# Nanobody mutations at the surface of an archaeal CBS domain

The nanobody covered a patch of an archaeal CBS domain-containing protein made up of a short N-terminal helix, the loop following it and neighbouring strands. This surface mixed hydrophobic side chains with charged residues and exposed backbone.

Target sequence: MRVKELMSADIVTVPSGATMKGAAGQMLHNGVGSVIVMNDGTPAGIITEMDALRVGYGTNRPFENVPVWKVMSRPLVTIEPSKTIQTAIGRMEKQGVKKLPVVSGFDLVGMLTMSDIVRNHGELLTEARNLESGHGSRDPDEWRGNDD

Starting nanobody: QVQLVESGGGVVQTGDSLMLSCTVSGHTVSLRNTGWFRQTPRKQREFVAAILRGDGLEIYGNSVKGRFTVSRDNAKNMVYLRMNSLKPEDTAVYFCAVPSLGGGVVVSSSSYAYWGQGTQVTVSS

Predicted structure:
Amino acid sequence: MRVKELMSADIVTVPSGATMKGAAGQMLHNGVGSVIVMNDGTPAGIITEMDALRVGYGTNRPFENVPVWKVMSRPLVTIEPSKTIQTAIGRMEKQGVKKLPVVSGFDLVGMLTMSDIVRNHGELLTEARNLESGHGSRDPDEWRGNDD
Amino acid sequence: QVQLVESGGGVVQTGDSLMLSCTVSGHTVSLRNTGWFRQTPRKQREFVAAILRGDGLEIYGNSVKGRFTVSRDNAKNMVYLRMNSLKPEDTAVYFCAVPSLGGGVVVSSSSYAYWGQGTQVTVSS
Repeated sequence: MRVKELMSADIVTVPSGATMKGAAGQMLHNGVGSVIVMNDGTPAGIITEMDALRVGYGTNRPFENVPVWKVMSRPLVTIEPSKTIQTAIGRMEKQGVKKLPVVSGFDLVGMLTMSDIVRNHGELLTEARNLESGHGSRDPDEWRGNDD
Repeated sequence: QVQLVESGGGVVQTGDSLMLSCTVSGHTVSLRNTGWFRQTPRKQREFVAAILRGDGLEIYGNSVKGRFTVSRDNAKNMVYLRMNSLKPEDTAVYFCAVPSLGGGVVVSSSSYAYWGQGTQVTVSS
């Protein structure tokens, strides 16, 4: 299974000149747990809900007074759409992240999250069972992948 | 100058299929990404699908994934959007678009510089 098969097109961005109020607003309005900080068309960093909690708890400042460039995670850790989910999980673990922007050449094309991988657990089990049975007695009624 | 013309829109019933075409001139379709967007009167443009320059990686919006297919015919310099299992919520004006050169956010309408005039798709209940 490849990154391009599980990645989401739900990419929400803010410009590097934005504040944490703008970033939090985009997360809330779009129902997403992270935003990508863009600098002149280039992905520069990521801000998560946990980053927003840390800012609110740790700085005692209104979000409108906290610039996103001071908060965002750098360098931005990405993955290519052709990579395997196993490679993506390994990169998430190595870098201590749960979300990977998906990049093809110069283009931001999607987002892959650990939650996306977990949600597709049933399809992964079905694929493993089919491989274990060997050569291709495949019953369509035995597919147990669930999309939530 | 890059020009885009959409065609193939119309009125169809729920569950029907429809194929839209995007005729491109002034540019070779394999050298730039081509995106499909749709708009209803009171909403911002929604990303539908894209096909990337070069090897033709296909990107789909979550609301259409598994139902729509984007494709490209390099010989005719055209991009297609095949829409299967149409629903009333698919009713919109559909646009094809091409970015300026360089990288961008494939799913973001702000990354696209050249737009067609759009074609209406109406899905009746």

All structures and binding changes came from computational prediction, and none was measured. Residues are numbered sequentially along each chain, without an antibody numbering scheme.

At the start, the nanobody's CDR3 ran along target Asp107, Leu108 and Val109, pairing with the Leu108 backbone. CDR1 and CDR2 also reached Asp107, while framework residues met the target's N-terminal segment. Each candidate was built on, and compared with, the best design so far, called the incumbent.

## 1. Leu52Ser + Leu57Phe + Gly103Arg

By the model's reckoning, this variant was a weaker binder than the starting design. In CDR2, Leu52 had grazed target Ser104 and Val109, and Leu57 had rested against target Lys4 and Pro81. CDR3 Gly103 had lain near target Asp107. The candidate could not be placed reliably, and no single mutation could be blamed.

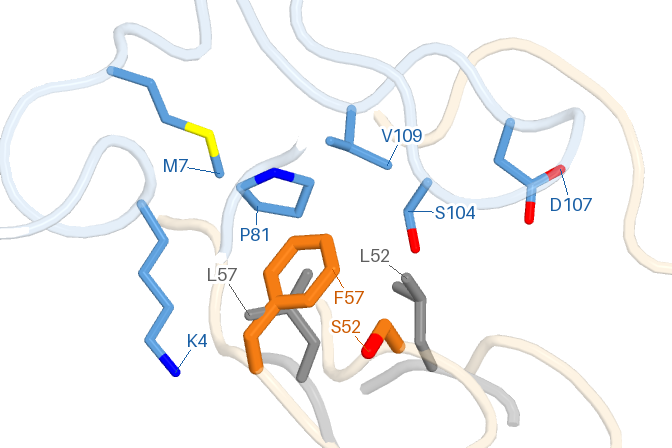
Leu57Phe and Leu52Ser are shown with target Lys4, Pro81, Ser104 and Val109, with old side chains gray, new ones orange and target residues blue. Here and below, any dashes link polar atoms that lie close in one sampled model; the text counts only contacts that most of the models share.

## 2. Val107Ala

According to the structural model, Val107Ala increased binding. This CDR3 valine had contacted target Ala9 and Ile11, whereas alanine touched only Ala9. Framework Asn62 also lost its hydrogen bonds to target Ser8 and Asp10, and binder Gly104 lost its bond to target Asp107. These losses did not explain the gain, though a smaller side chain may have let the loop sit more comfortably. The candidate became the incumbent.

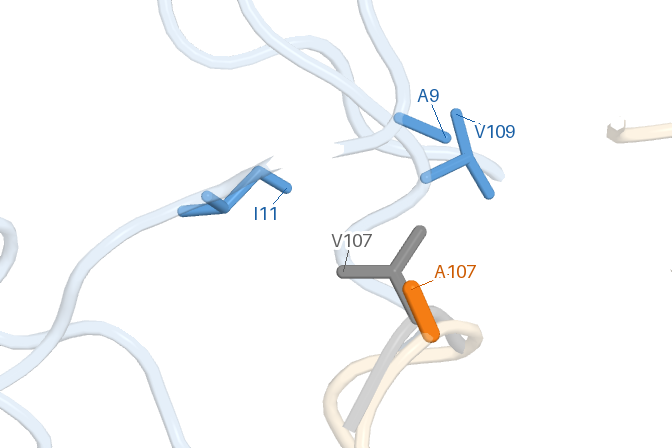
Val107Ala is shown with target Ala9, Ile11 and Val109.

## 3. Leu57Phe + Gly102Trp + Gly104Leu

Introduced together, these mutations were a large predicted setback for binding. Phe57 extended the CDR2 contact from target Pro81 to Lys4, Met7 and Val109. In CDR3, Trp102 only brushed target Asp40 and Gly41, while Leu104 leaned on Gly41 and kept the backbone bond to target Leu108. Replacing two flexible glycines may have strained the loop despite the added packing.

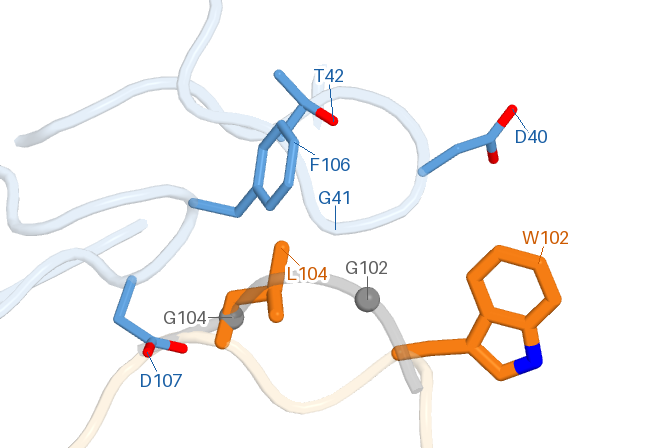
Gly104Leu and Gly102Trp are shown with target Asp40, Gly41 and Asp107.

## 4. Arg53Lys

The Arg53Lys variant was predicted to bind about as well as the incumbent. CDR2 Arg53 had formed a salt bridge with target Asp107, but the shorter lysine found no lasting contact despite its positive charge. The bridge therefore appeared to contribute little, and the incumbent stayed.

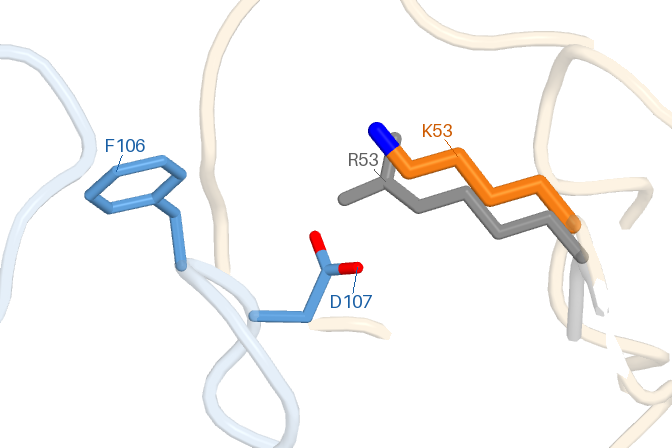
Arg53Lys is shown with target Phe106 and Asp107.

## 5. Arg53Ala + Leu101Arg + Ser109Val

In the model, this combination left binding essentially unaffected. Ala53 gave up the salt bridge to target Asp107, again suggesting that it was dispensable. In CDR3, Arg101 barely reached target Asp40, position 109 remained out of contact, and the Gly103 backbone gained a hydrogen bond to Asp107. The mutations were not retained.

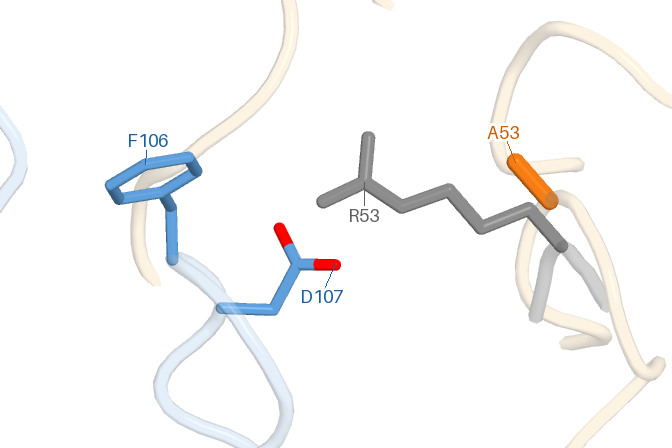
Arg53Ala is shown with target Phe106 and Asp107.

## 6. Leu52Val

Leu52Val was a neutral change for predicted binding. Like leucine, this CDR2 valine only skimmed target Ser104 and Val109, adding a faint contact with target Asp107. Binder Leu57 gained packing against Val109. Either aliphatic residue seemed adequate at this marginal position, and leucine was kept.

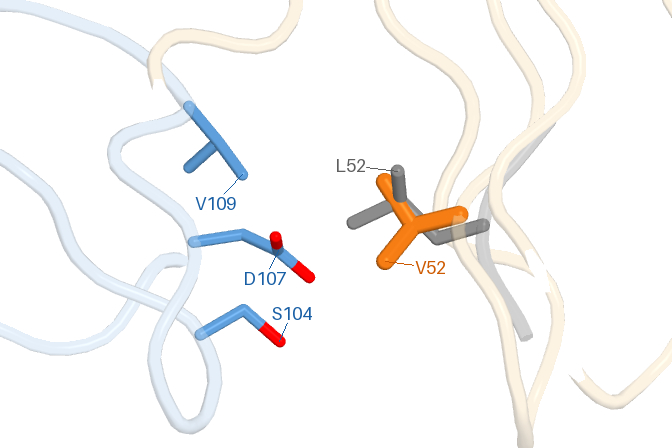
Leu52Val is shown with target Ser104, Asp107 and Val109.

## 7. Ala107Leu

By the model's reckoning, the Ala107Leu variant was a far weaker binder than the incumbent. The CDR3 alanine had sat against target Ala9, and with leucine there no dependable complex emerged. Taken with the earlier valine comparison, this suggested that the site had room only for a small side chain.

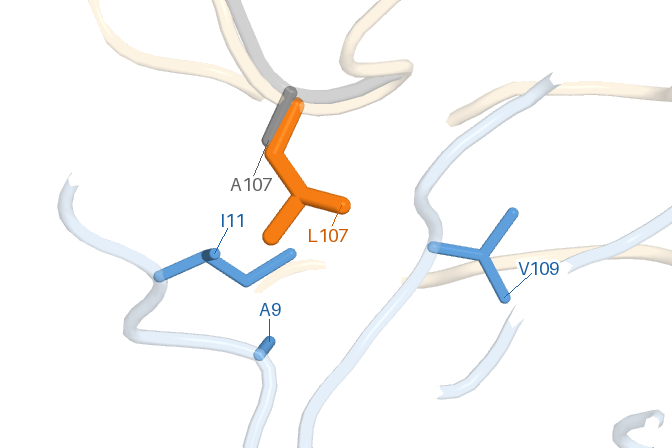
Ala107Leu is shown with target Ala9, Ile11 and Val109.

## 8. Thr28Ser + Leu101Arg

According to the structural model, this pair increased binding. Neither CDR1 position 28 nor CDR3 position 101 held a steady target contact before or after. However, the binder's Gly103 backbone gained a hydrogen bond to target Asp107, and Gly104 paired with the backbone of target Gly41.

An indirect adjustment of CDR3 was a plausible cause. Leu101Arg had also appeared in neutral candidate 5, and neither mutation was tested alone. Both entered the incumbent.

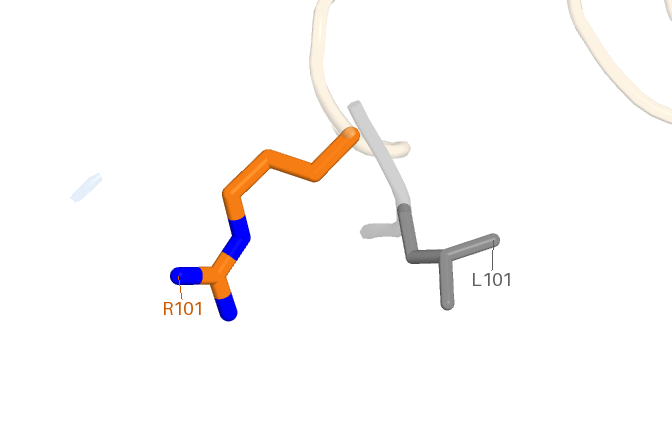
Leu101Arg is shown, with no target residue close enough to be drawn.

## 9. Leu52Val + Leu57Val + Val106His

Introduced into the incumbent, these mutations were a severe setback for modelled binding, and no credible pose remained. CDR3 Val106 had packed against target Asp107 and Val109 while bonding to the Leu108 backbone, so a larger, polar histidine may have disturbed this central contact. Shortening Leu57, which touched target Pro81, could also have contributed. Leu52Val had previously been tolerated alone.

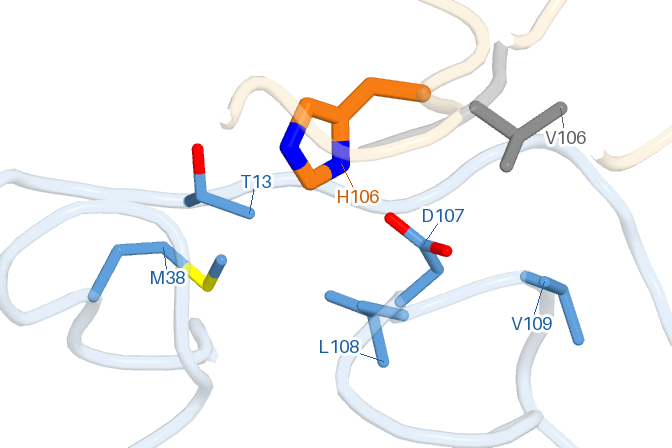
Val106His is shown with target Asp107, Leu108 and Val109.

## 10. Ile59Phe + Gly104Glu

This variant was predicted to bind far more weakly than the incumbent, and its position on the target was unresolved. CDR2 Ile59 had rested on target Val109, and CDR3 Gly104 had bonded to the backbones of target Gly41 and Leu108. Phenylalanine may have crowded the first site, while glutamate would have brought bulk and negative charge near target Asp107.

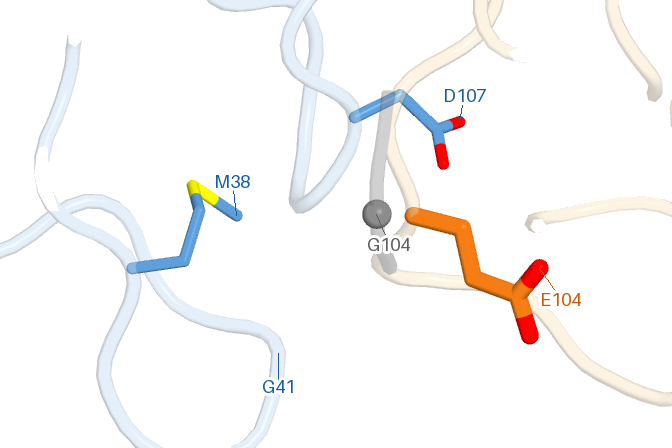
Gly104Glu is shown with target Met38, Gly41 and Asp107.

## 11. Leu57Glu

In the model, Leu57Glu decreased binding. The CDR2 glutamate kept the contact with target Pro81 and formed a salt bridge with target Lys4, whose backbone also gained a hydrogen bond from framework Lys65. The contacts alone did not explain the decline. The new bridge may have failed to repay the cost of stripping water from a charged group.

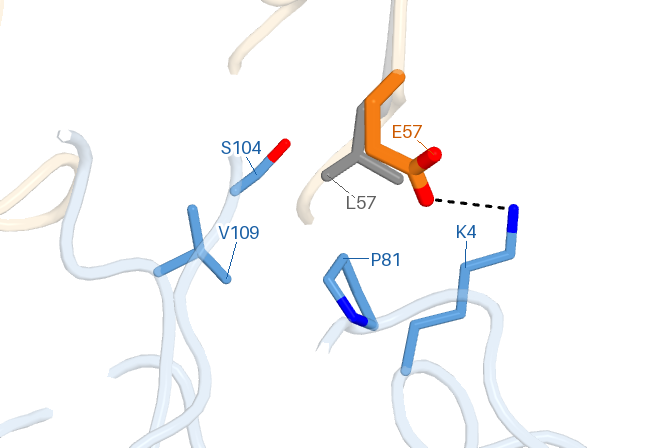
Leu57Glu is shown with target Lys4, Pro81 and Val109.

## 12. Ile59Val + Gly103Met + Val105Met

Together, these mutations were a predicted setback for binding. CDR2 Val59 kept target Val109 and added Met7, while binder Leu57 and Asn62 gained contacts with target Val109 and Asp10, respectively. In CDR3, however, Met103 lost the backbone bond to target Asp107. Val105 had packed against target Ile11, Met38 and Leu108, but methionine retained only Ile11. The CDR3 losses probably outweighed the gains.

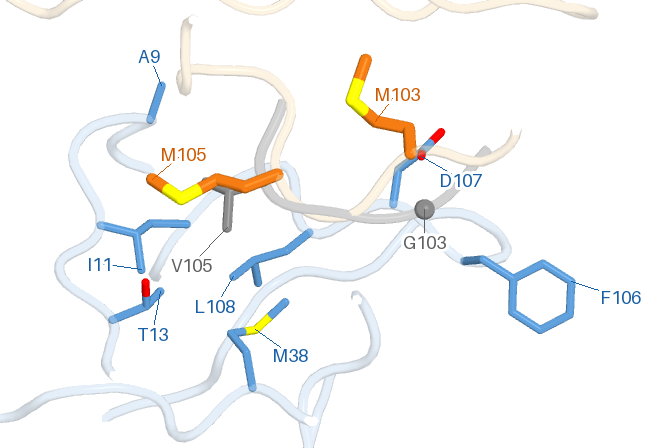
Val105Met and Gly103Met are shown with target Ile11, Met38, Asp107 and Leu108.

## 13. Gly103Ser + Ala107Val

By the model's reckoning, this variant was a much weaker binder than the incumbent. Ser103 exchanged the backbone bond to target Asp107 for packing on target Phe106, and binder Gly104 bonded to Asp107 in place of target Gly41. Restoring valine at binder position 107 recovered contact with target Ile11, and the bond between binder Asn62 and target Asp10 returned. CDR3 seemed to have slipped back toward its starting arrangement.

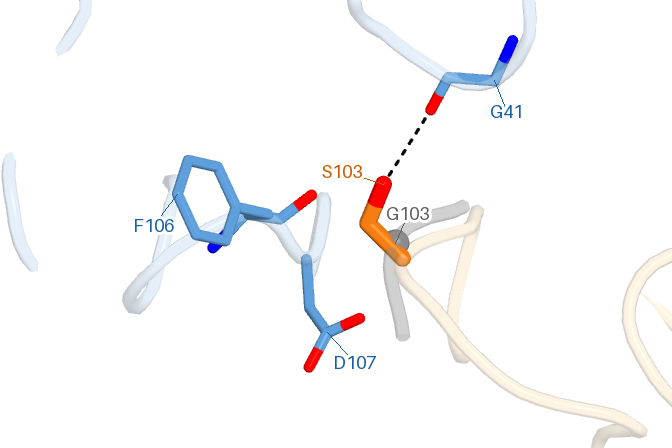
Gly103Ser is shown with target Gly41, Phe106 and Asp107.

## 14. Leu31Glu + Ser111Thr + Ala113Gly

According to the structural model, this combination increased binding. Position 31 in CDR1 and positions 111 and 113 in CDR3 had no persistent target contact in either design, so the interface offered no explanation. An effect on loop conformation was possible but could not be assigned to one mutation. All three were carried forward.

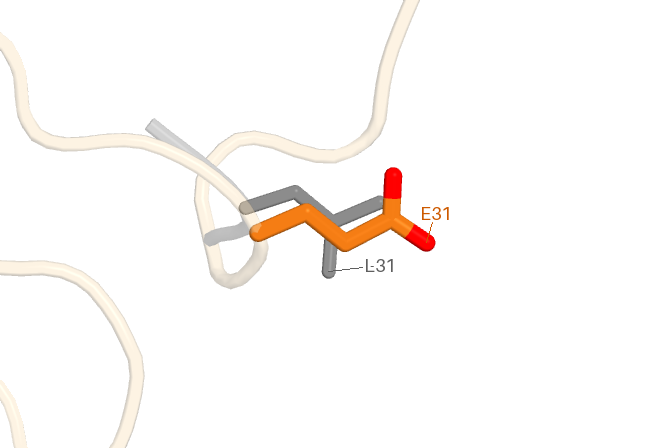
Leu31Glu is shown, with no target residue near enough to be drawn.

## 15. Asn33Lys + Val106Met + Ala107Tyr

Introduced together, these mutations were a major setback for predicted binding and left no trustworthy pose. They replaced CDR1 Asn33, which hydrogen-bonded to target Asp107, along with the CDR3 residues contacting target Val109 and Ala9. Tyrosine was a likely contributor, since leucine alone at binder position 107 had already fared poorly.

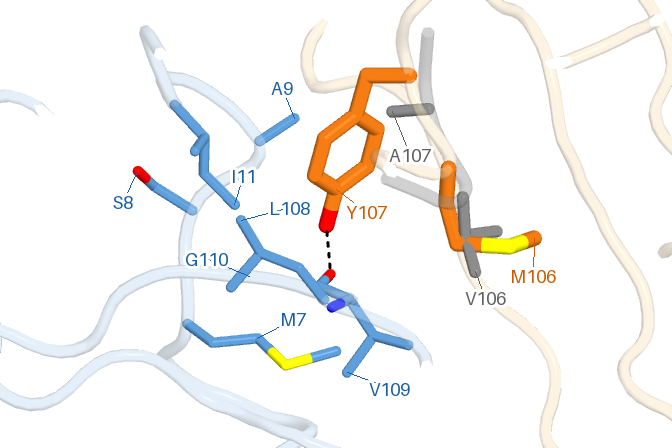
Ala107Tyr and Val106Met are shown with target Ala9, Ile11, Leu108 and Val109.

## 16. Gly104Tyr

The Gly104Tyr variant was predicted to be a weaker binder than the incumbent. The CDR3 tyrosine preserved the backbone bond to target Leu108 but lost the one to target Gly41, and its ring added no packing. Glycine probably allowed a close approach or backbone geometry that larger residues could not match.

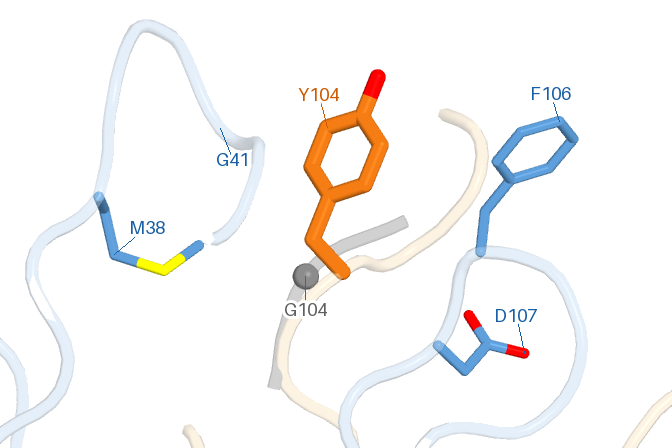
Gly104Tyr is shown with target Met38, Gly41, Phe106 and Asp107.

## Final design and target preferences

The best design was candidate 14, carrying Thr28Ser + Leu31Glu + Leu101Arg + Val107Ala + Ser111Thr + Ala113Gly. It was predicted to bind far better than the start, with a confidently modelled interface.

Final nanobody: QVQLVESGGGVVQTGDSLMLSCTVSGHSVSERNTGWFRQTPRKQREFVAAILRGDGLEIYGNSVKGRFTVSRDNAKNMVYLRMNSLKPEDTAVYFCAVPSRGGGVVASSSTYGYWGQGTQVTVSS

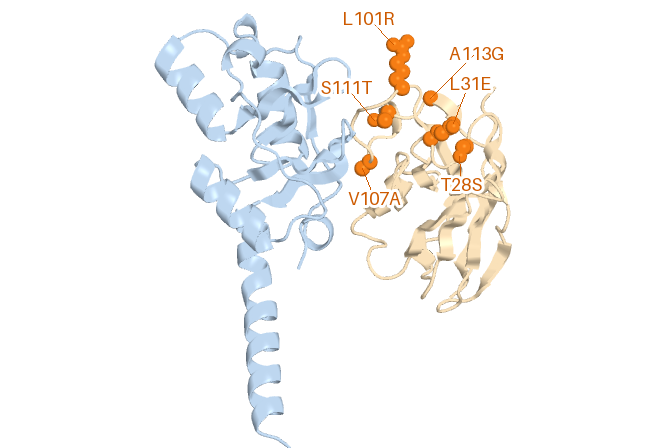
The final complex is shown with the target in pale blue, the binder in pale orange and side chains differing from the start as orange spheres.

The predictions favored a compact CDR3 segment bonded through its backbone to the target. Glycine suited binder position 103, which bonded to target Asp107, and position 104, which bonded to target Gly41 and Leu108. Binder Val105 covered target Ile11 and Leu108, while Val106 packed against Asp107 and Val109 and paired with the Leu108 backbone. Alanine was the preferred residue at binder position 107, facing target Ala9.

Around this core, the favored design kept hydrophobic Phe47, Leu57 and Ile59 against target Ala9, Pro81 and Val109, respectively. Binder Asn33 hydrogen-bonded to target Asp107, and Lys65 to the backbone of target Glu5 and Met7. Several of these residues were never varied alone, so their necessity remained uncertain.

Salt bridges from binder positions 53 and 57 brought no evident predicted benefit, and additional contacts were an unreliable guide. Above all, the predictions argued against enlarging binder residues 103 to 107, most clearly at positions 104 and 107, where single mutations isolated the effect.